# A nanobody against a Nostocales WD repeat protein

The target was a WD domain, G-beta repeat protein from Nostocales.

Target sequence: MHNFSIGIDPVNAVAISPDGKTFAIGSLSREIQLWDLKTVKVVNKLSGHGGGIYALAWSKDGKTLISGSGDKSIKIWRM

Starting nanobody, numbered sequentially along the chain: QVQLVESGGGLVQAGDSLRLSCAASGRAGSNDFTGWFRQALGKEREFVAVINLSGGISYYTDSVKGRFTISRDNAKNTVYLQMNSLKPEDTAVYYCARIRVNFGDDDDDDGSETYWGQGTQVTVSS

The two are predicted to dock like this:
């Protein structure tokens, strides 16, 4: 186990897009969910990391989400 | 399954403070967030602040940063929004929402749900 991963609270990272409309939530269970903040509903799920999500950041133009994971990788997600 | 009741709204003058409460009934999920949203007359509902119920994660919309503070008291199953330095632009109905995040099995539709309170009016006069 690379990191302490405790399955009590898998949500570990959040980021709100620059336009204030999208809430990205990263979990210890490896999934990233995108929520629309106007409707407050899930609008997309991003999968592919092999470990929990520790960090999320949006690019300045809001077209790219960057995620950091306990699998020691960084992924770039184009919107 | 989850019921939310907002309270603490009222009529105040610019520069005043109010504290809103969002009392929940029903069981909290381990991945729940509570968010505050507001809707001014003739406008779309907008995000104000959010807090997770199990950790120290919180976020605020830019227009309230430094003035509003979201906090929780898990023993009372209640989330608060402390609103300082109120402006007429803060006038709105304030809603709390429980955002239940489920990271279910791979192929299910999401089990994520949002529960809403009835709202509490905040009016800030000049």
């Amino acid at each position: 186990m690379h990191n302490f991963s405790i399955g009590i609270d898998p949500v570990n990272a959040v980021a709100i897009s620059p336009d204030g409309k999208t809430f990205a939530i990263g979990s210890l269970s490896r999934e990233i969910q995108l929520w629309d903040l106007k409707t407050v509903k899930v609008v997309n799920k991003l999968s592919g990391h092999g470990g929990g999500i520790y960090a999320l950041a949006w690019s300045k133009d809001g077209k790219t989400l960057i995620s950091g994971s306990g699998d020691k990788s960084i992924k770039i997600w184009r919107m | 399954q989850v019921q939310l009741v907002e309270s603490g709204g009222g009529l105040v003058q610019a520069g005043d403070s109010l504290r809103l409460s969002c009392a929940a009934s029903g069981r909290a999920g381990s991945n729940d967030f509570t968010g505050w949203f507001r809707q001014a007359l003739g406008k779309e509902r907008e995000f104000v602040a959010v807090i997770n119920l199990s950790g120290g994660i919180s976020y605020y919309t830019d227009s309230v940063k430094g003035r509003f503070t979201i906090s929780r008291d898990n023993a009372k199953n209640t989330v608060y929004l402390q609103m300082n330095s109120l402006k007429p632009e803060d006038t709105a109905v304030y809603y709390c929402a429980r955002i239940r995040v489920n990271f279910g099995d791979d192929d299910d539709d999401d089990g994520s749900e949002t529960y809403w309170g009835q709202g509490t009016q905040v009016t800030v006069s000049s």

All structures and outcomes here were computed, and none was confirmed by experiment.

## CDR3 along the target's strands

Carrying Ser30Glu, Arg100Val and Asn102Gly, the first candidate was predicted to attach less firmly than the starting design, its parent. In CDR1, Ser30 had grazed target Asp9, while Glu30 lay against target Pro10. In CDR3, position 100 still only brushed target Trp35, and Gly102 kept the backbone hydrogen bond to target Gln33. Binder Asp110 even gained a salt bridge to target Lys45, so the contacts did not explain the decline.

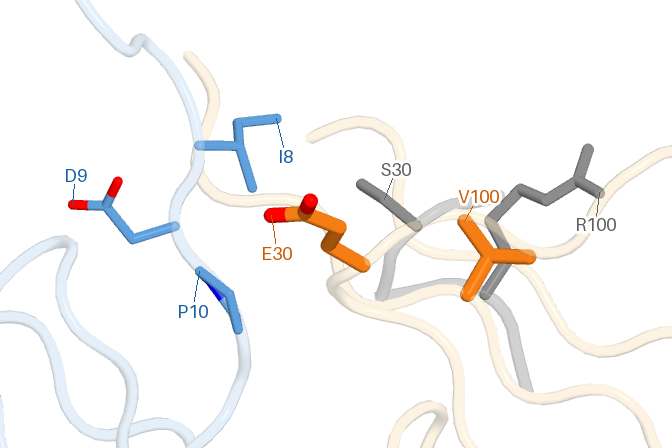
Ser30Glu and Arg100Val, with old side chains in gray, new ones in orange, and target Ile8, Asp9 and Pro10 in blue. The close-ups each come from a single predicted structure, whose polar contacts are dashed; the discussion ignores those that don't recur across predictions.

With Ser112Asn and Glu113Lys in CDR3, predicted binding improved, and this candidate became the parent. Ser112 had rested on target Trp35, and the longer Asn112 reached target Val42 as well. Glu113 had no steady partner, whereas Lys113 lightly touched the same tryptophan. The wider coverage plausibly helped, although the charge reversal could also have contributed.

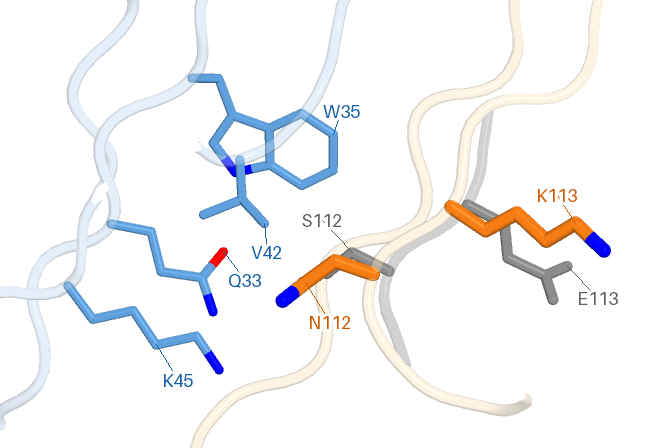
Ser112Asn and Glu113Lys, shown with target Gln33, Trp35, Val42 and Lys45.

Next came Ser30Phe, Ile99Thr and Val101Tyr, giving a far looser predicted binder than the parent. Ser30 had only skimmed the target, but Ile99 had sat against target Trp35 and Val40, and Val101 against Trp35. The candidate could not be placed reliably, leaving no new contacts to read. A smaller, polar residue at 99 and a bulky ring at 101 may both have fitted this hydrophobic patch poorly.

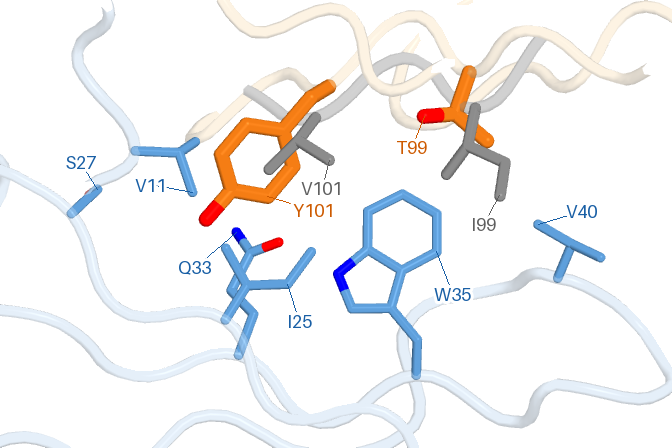
Val101Tyr and Ile99Thr, shown with target Val11, Ile25, Trp35 and Val40.

Phe103Gln and Thr114Trp were tested together in CDR3, and the prediction was strongly unfavorable. Phe103 had covered target Val11, Ser27, Glu31 and Gln33, whereas Gln103 hydrogen-bonded to target Ser27 and Ser29. Trp114 spread over target Phe23, Trp35, Leu37 and Val40 but lacked the threonine's hydrogen bond to the Val40 backbone. The binder shifted, and its Phe37 and Ile99 left target Val40, suggesting that the large indole had displaced existing packing.

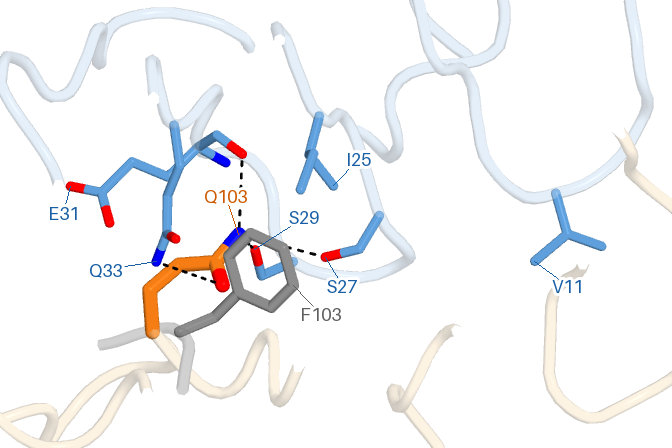
Phe103Gln, shown with target Val11, Ser27, Ser29, Glu31 and Gln33.

For Phe103Gly, Gly104Ser and Asp105Thr, predicted binding stayed about level, and the parent was kept. The phenylalanine's packing vanished, as did the light touches from position 104 to target Glu31 and from 105 to target Lys45. Meanwhile, binder Val101 reached target Ile25, and binder Asn102 traded its backbone bond for other hydrogen bonds to target Ser27 and Gln33. Glycine may have let the loop rearrange enough to compensate for the missing ring.

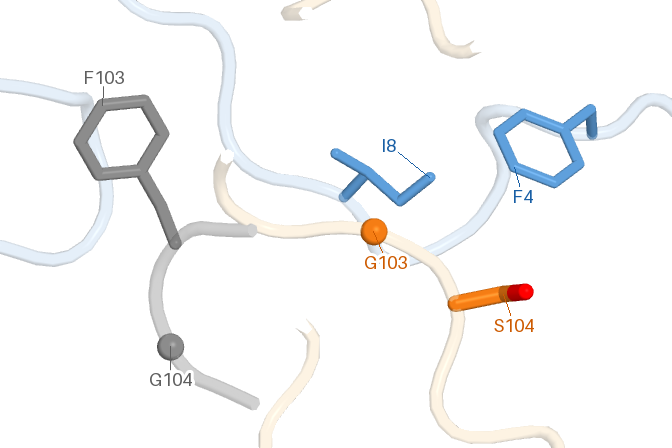
Phe103Gly and Gly104Ser, with the old binder laid onto the new pose and target Phe4 and Ile8 drawn.

## CDR1, CDR2 and the neighboring CDR3 contacts

With Val50Ile, Ser54Arg and Arg100Tyr in place, the modelled binder roughly matched the parent, which stayed. In CDR2, Ile50 leaned on target Phe23 just as valine had, so there appeared to be room for the extra carbon. Ser54 had grazed target Asp9, but Arg54 formed no salt bridge there and only brushed target Pro10. Tyr100 was as marginal against target Trp35 as the arginine had been.

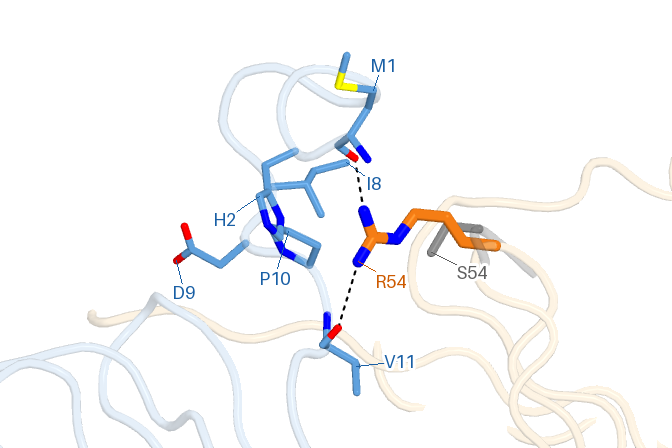
Ser54Arg, shown with target Ile8, Asp9, Pro10 and Val11.

Carrying Asn31His, Ser54Leu and Ile99Tyr, the binder was expected to hold the target much less firmly, and no dependable pose emerged. Ser54 had been peripheral, but CDR1's Asn31 had fitted against target Pro10 and Val11, and Ile99 against target Trp35 and Val40. Rings at these close-fitting positions may have been hard to accommodate, though neither was tried alone.

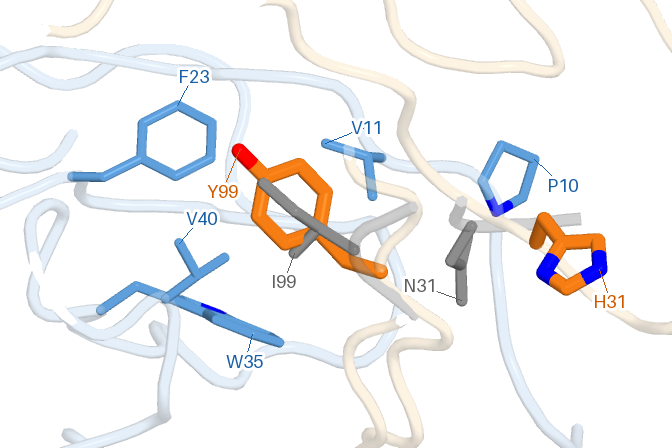
Ile99Tyr and Asn31His, shown with target Pro10, Val11, Trp35 and Val40.

With Ile57Val, Phe103Ile and Thr114Gly, computed binding weakened sharply, and the arrangement of the complex was again uncertain. In the parent, CDR2's Ile57 had met target Val14, Phe103 had spanned target Val11, Ser27, Glu31 and Gln33, and Thr114 had both packed against and hydrogen-bonded to target Val40. Shrinking all these side chains at once may have removed too much support.

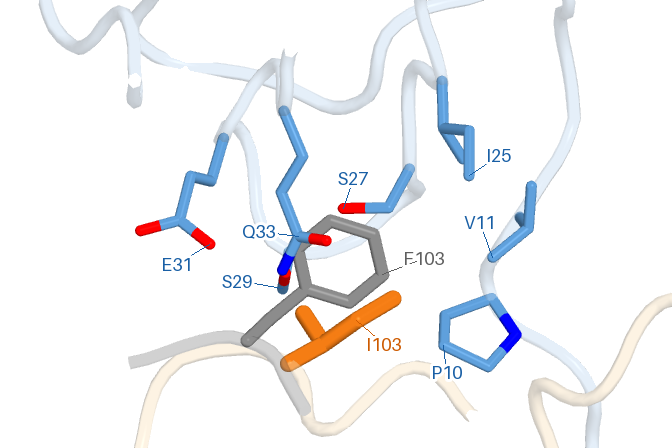
Phe103Ile, shown with target Val11, Ser27, Glu31 and Gln33.

The combination of Ser54Leu, Ile99Leu and Val101Asn gave a looser predicted binder than the parent. Leu54 found no steady partner, and Leu99 preserved the packing on target Trp35 and Val40. Asn101 stayed on Trp35 while adding target Ile25 and a hydrogen bond to target Gln33. However, binder Asn102 lost its backbone bond to that glutamine, and binder Ile57 and Phe103 lost target Val14 and Val11, respectively. The new polar contact may have come at its neighbors' expense.

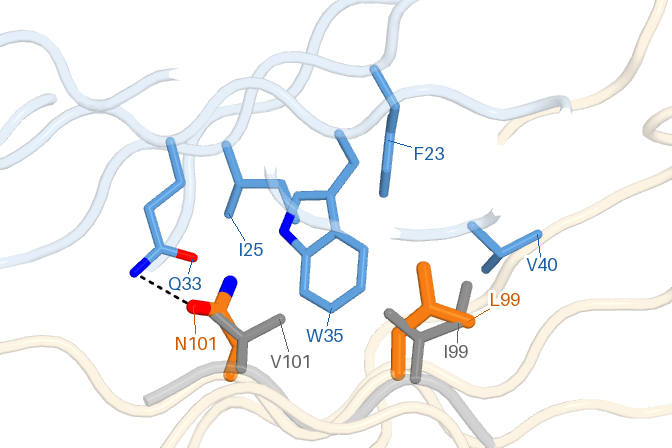
Val101Asn and Ile99Leu, shown with target Ile25, Gln33, Trp35 and Val40.

Gly29Ser and Asn112Asp were evaluated as a pair, and the computed effect was very unfavorable. Position 29 in CDR1 had no steady target contact before or after. Asp112 kept target Trp35 but lost Val42, and binder Asn31 slipped off target Val11. A carboxylate is costlier to strip of water than an amide, which could have made it a poor match for this nonpolar surface.

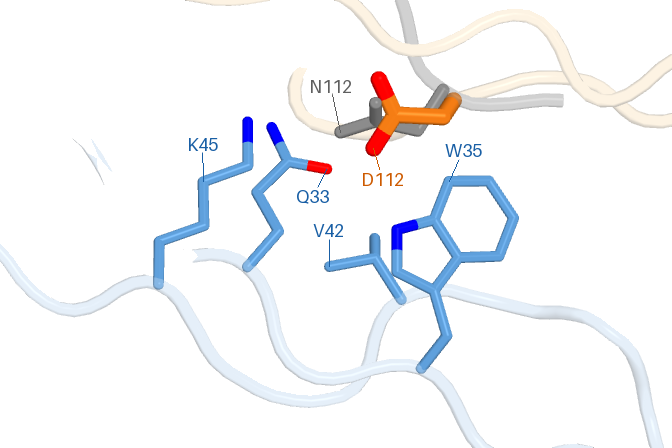
Asn112Asp, shown with target Gln33, Trp35, Val42 and Lys45.

For Asn52Ala, Ile57Asn and Asp105Tyr, predicted binding improved, and all three were carried into a new parent. Ala52 gave up a faint contact with target Asp9, and Asn57 exchanged packing on target Val14 for a light touch on target Asn12. Tyr105 grazed target Glu31, whereas the aspartate had grazed target Lys45, and binder Phe103 lost target Val11. These contacts did not account for the gain, although removing a negative charge near Glu31 might have helped.

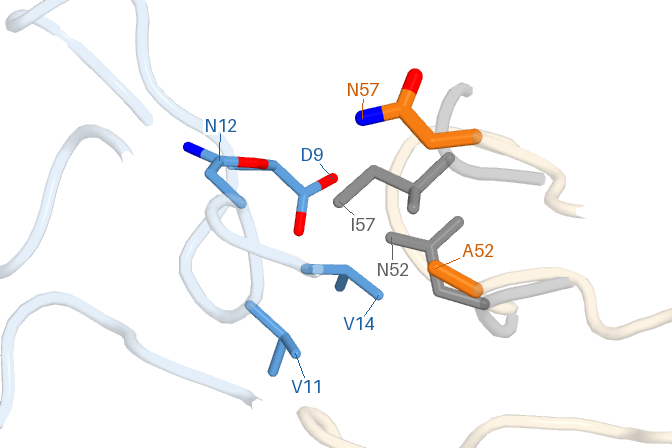
Ile57Asn and Asn52Ala, shown with target Asp9, Val11, Asn12 and Val14.

With Phe33Leu and Gly55Ala in place, the binder underperformed the parent in the prediction. CDR1's Phe33 had bridged target Val11, Val14, Phe23 and Ile25, but Leu33 reached only Val11. Position 55 in CDR2 merely moved its light touch from target Asp9 to Val11. The lost hydrophobic coverage was the likelier cause, and a new salt bridge from binder Asp107 to target Lys45 did not make up for it.

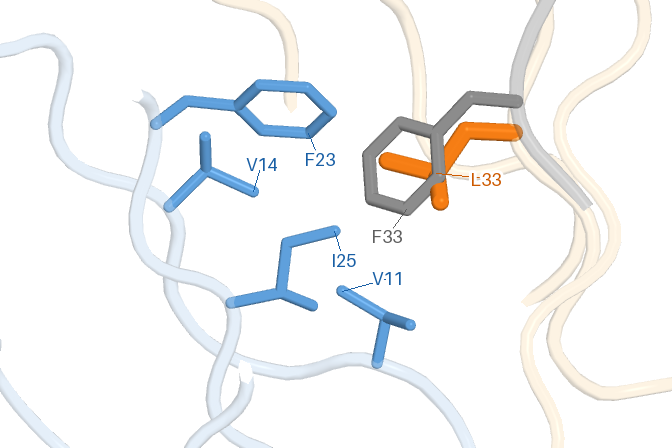
Phe33Leu, shown with target Val11, Val14, Phe23 and Ile25.

## The CDR3 tip and the surface around target Val11

Carrying Gly29Leu, Asn102Ser and Asp106Tyr, the candidate was predicted to attach more firmly and became the parent. Leu29, like the glycine, made no steady contact, and Ser102 retained the backbone bond to target Gln33. Tyr106 brushed target Lys45, where the aspartate had had no partner. Elsewhere, binder Asn31 gained packing on target Pro10 and hydrogen bonds to the backbone of target Asp9 and Val11, while binder Phe33 and Phe103 lost target Ile25 and Ser29, respectively. The benefit may have been indirect, through better seating of CDR1.

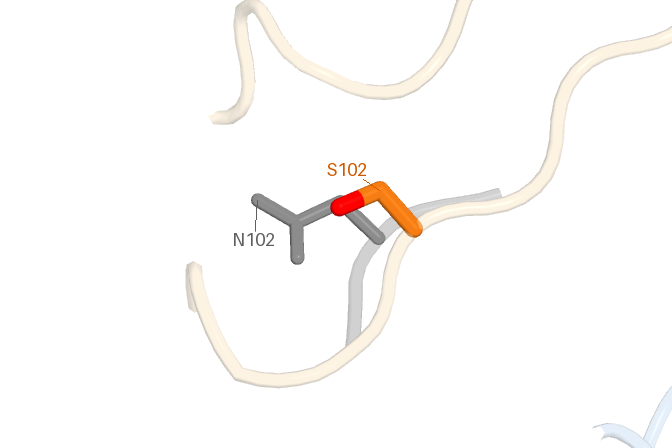
Asn102Ser, with no target residue close enough to be drawn.

With Ser102Asn, Tyr106Asp and Asn112Asp, modelled binding weakened greatly. The first two substitutions restored earlier residues, keeping the backbone bond to target Gln33 but dropping the touch on target Lys45. Binder Val101 also left target Ile25. This time Asp112 retained both target Trp35 and Val42, so any penalty from it seemed more likely to reflect charge than lost reach.

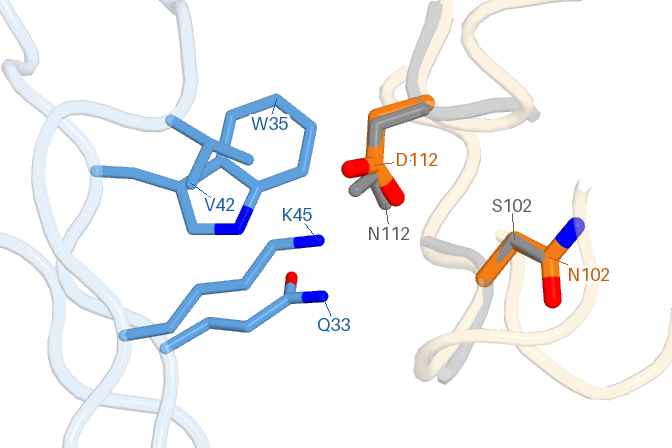
Asn112Asp and Ser102Asn, shown with target Gln33, Trp35, Val42 and Lys45.

Tyr59Trp, Phe103Asp and Asp109Phe together produced a much looser predicted binder. Trp59, at the edge of CDR2, kept the tyrosine's packing on target Val14 and Ile16, and position 109 stayed without a steady partner. Phe103 had covered target Asp9, Val11, Ser27, Glu31 and Gln33, but Asp103 only skimmed target Ser27 and Ser29. The pose moved, breaking hydrogen bonds from binder Asn31 to target Asp9 and from binder Gly104 to target Glu31. Those acidic target residues may have repelled the new aspartate.

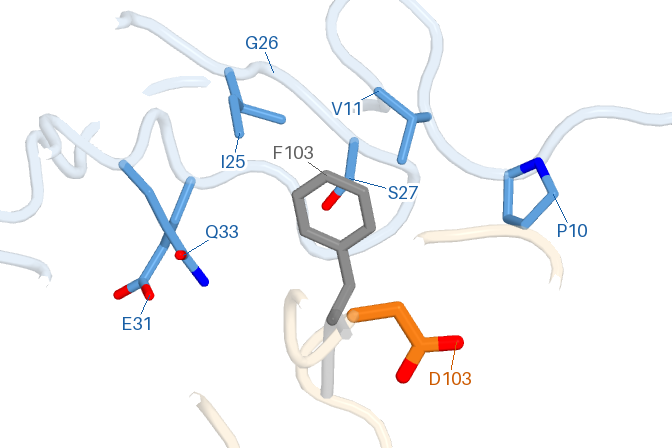
Phe103Asp, shown with target Val11, Ser27, Glu31 and Gln33.

Phe33Trp, Val101Ala and Phe103Asn were assessed together, and the prediction was heavily unfavorable, with no trustworthy placement on the target. In the parent, all three positions had converged on target Val11, with Phe33 also reaching target Val14 and Phe23, and Val101 reaching target Ile25 and Trp35. Enlarging one member of this cluster while shrinking the others probably spoiled its fit.

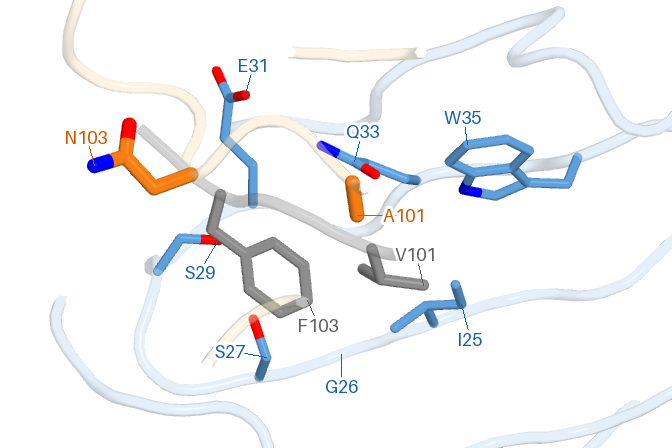
Phe103Asn and Val101Ala, shown with target Ile25, Ser27, Glu31, Gln33 and Trp35.

For Phe33Asn, Arg100Leu and Tyr105Phe, computed binding deteriorated badly, and the pose was unresolved. Arg100 had only grazed target Trp35, and Tyr105 had bonded to target Lys45 through backbone, which phenylalanine could also offer. That left Asn33 as the main suspect, since a small amide was unlikely to replace a ring against target Val11, Val14 and Phe23.

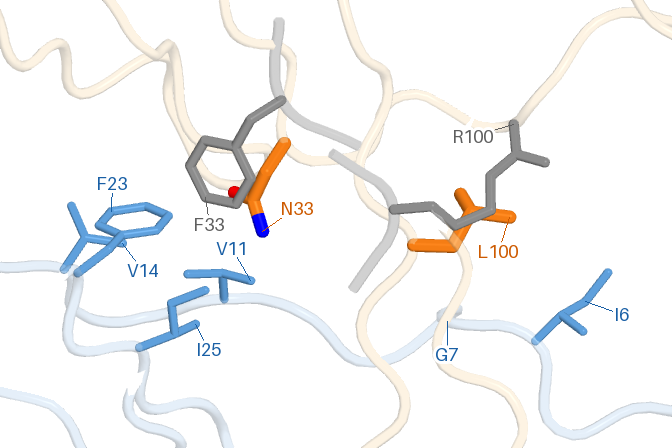
Phe33Asn and Arg100Leu, shown with target Val11, Val14, Phe23 and Ile25.

With Ala52Asp and Asn112Asp in place, the binder fell far short of the parent in predicted binding. Position 52 had no steady contact in either form, while Asp112 lost its hold on both target Trp35 and Val42. Aspartate at 112 had now accompanied a large drop with different companion substitutions each time, which implicated it without isolating it.

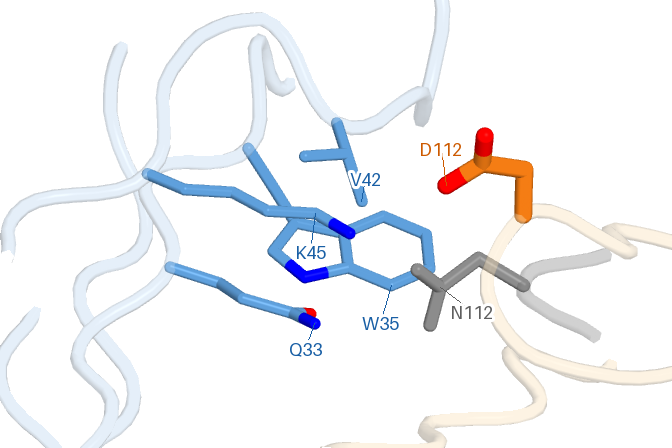
Asn112Asp, shown with target Gln33, Trp35, Val42 and Lys45.

Carrying Tyr59Leu, Phe103His and Asp109Ser, the candidate was expected to attach far less firmly. Leu59 added target Ala15 and Phe23 to its contacts with Val14 and Ile16, and Ser109, like the aspartate, had no steady partner. His103 abandoned the phenylalanine's broad footprint for target Ser29. The binder shifted, and its Asn31 lost both the packing on target Pro10 and its hydrogen bonds to the target backbone. Extra hydrophobic contact apparently could not offset that displacement.

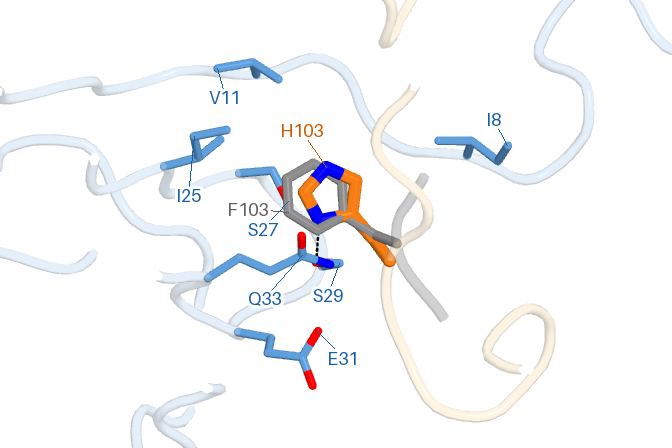
Phe103His, shown with target Val11, Ser27, Ser29, Glu31 and Gln33.

## The whole interface

The best design combined Gly29Leu, Asn52Ala, Ile57Asn, Asn102Ser, Asp105Tyr, Asp106Tyr, Ser112Asn and Glu113Lys. It was predicted to bind far better than the starting nanobody, with a confidently modelled interface.

Final sequence: QVQLVESGGGLVQAGDSLRLSCAASGRALSNDFTGWFRQALGKEREFVAVIALSGGNSYYTDSVKGRFTISRDNAKNTVYLQMNSLKPEDTAVYYCARIRVSFGYYDDDDGNKTYWGQGTQVTVSS

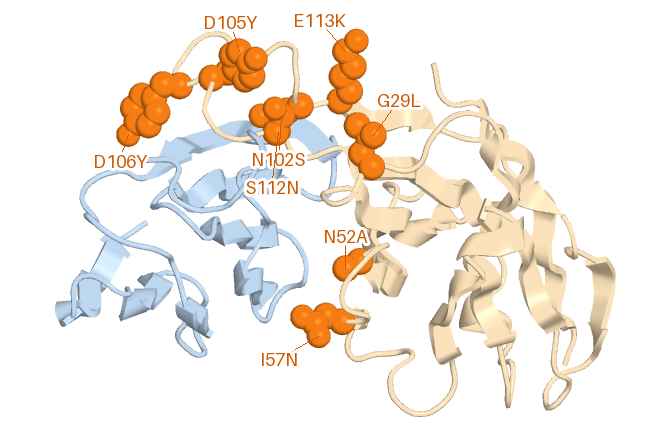
The final complex, with the target in pale blue, the binder in pale orange, and side chains that differ from the start as orange spheres.

## What this target wants from a binder

The predictions favored a closely fitted hydrophobic center: binder Phe33 against target Val11, Val14 and Phe23, and compact, branched Ile99 and Val101 on the patch formed by target Ile25, Trp35 and Val40. Phenylalanine was the safest choice at binder position 103, although glycine was tolerated when the following residues changed too. Binder Tyr59 and a valine or isoleucine at 50 covered target Val14, Ile16 and Phe23.

Around this center, the favored design used small, neutral, polar side chains: Asn31 and Thr114 bonding to the target backbone, and Asn112 lying on target Trp35 and Val42. Binder positions 102, 104 and 105 contributed backbone hydrogen bonds. The untested framework supplied packing through Phe37, Phe47 and Trp116, while binder Glu44 and Arg45 engaged target Lys38.

Each improvement removed an acidic residue from CDR3, at 113, 105 or 106, though always alongside other substitutions, so this was a trend rather than an isolated effect. The predictions argued against aspartate at binder position 112, polar replacements at 103, and large changes in size or polarity at 33, 99, 101 or 114. They also gave little reason to chase extra contacts at the cost of moving the binder from its pose.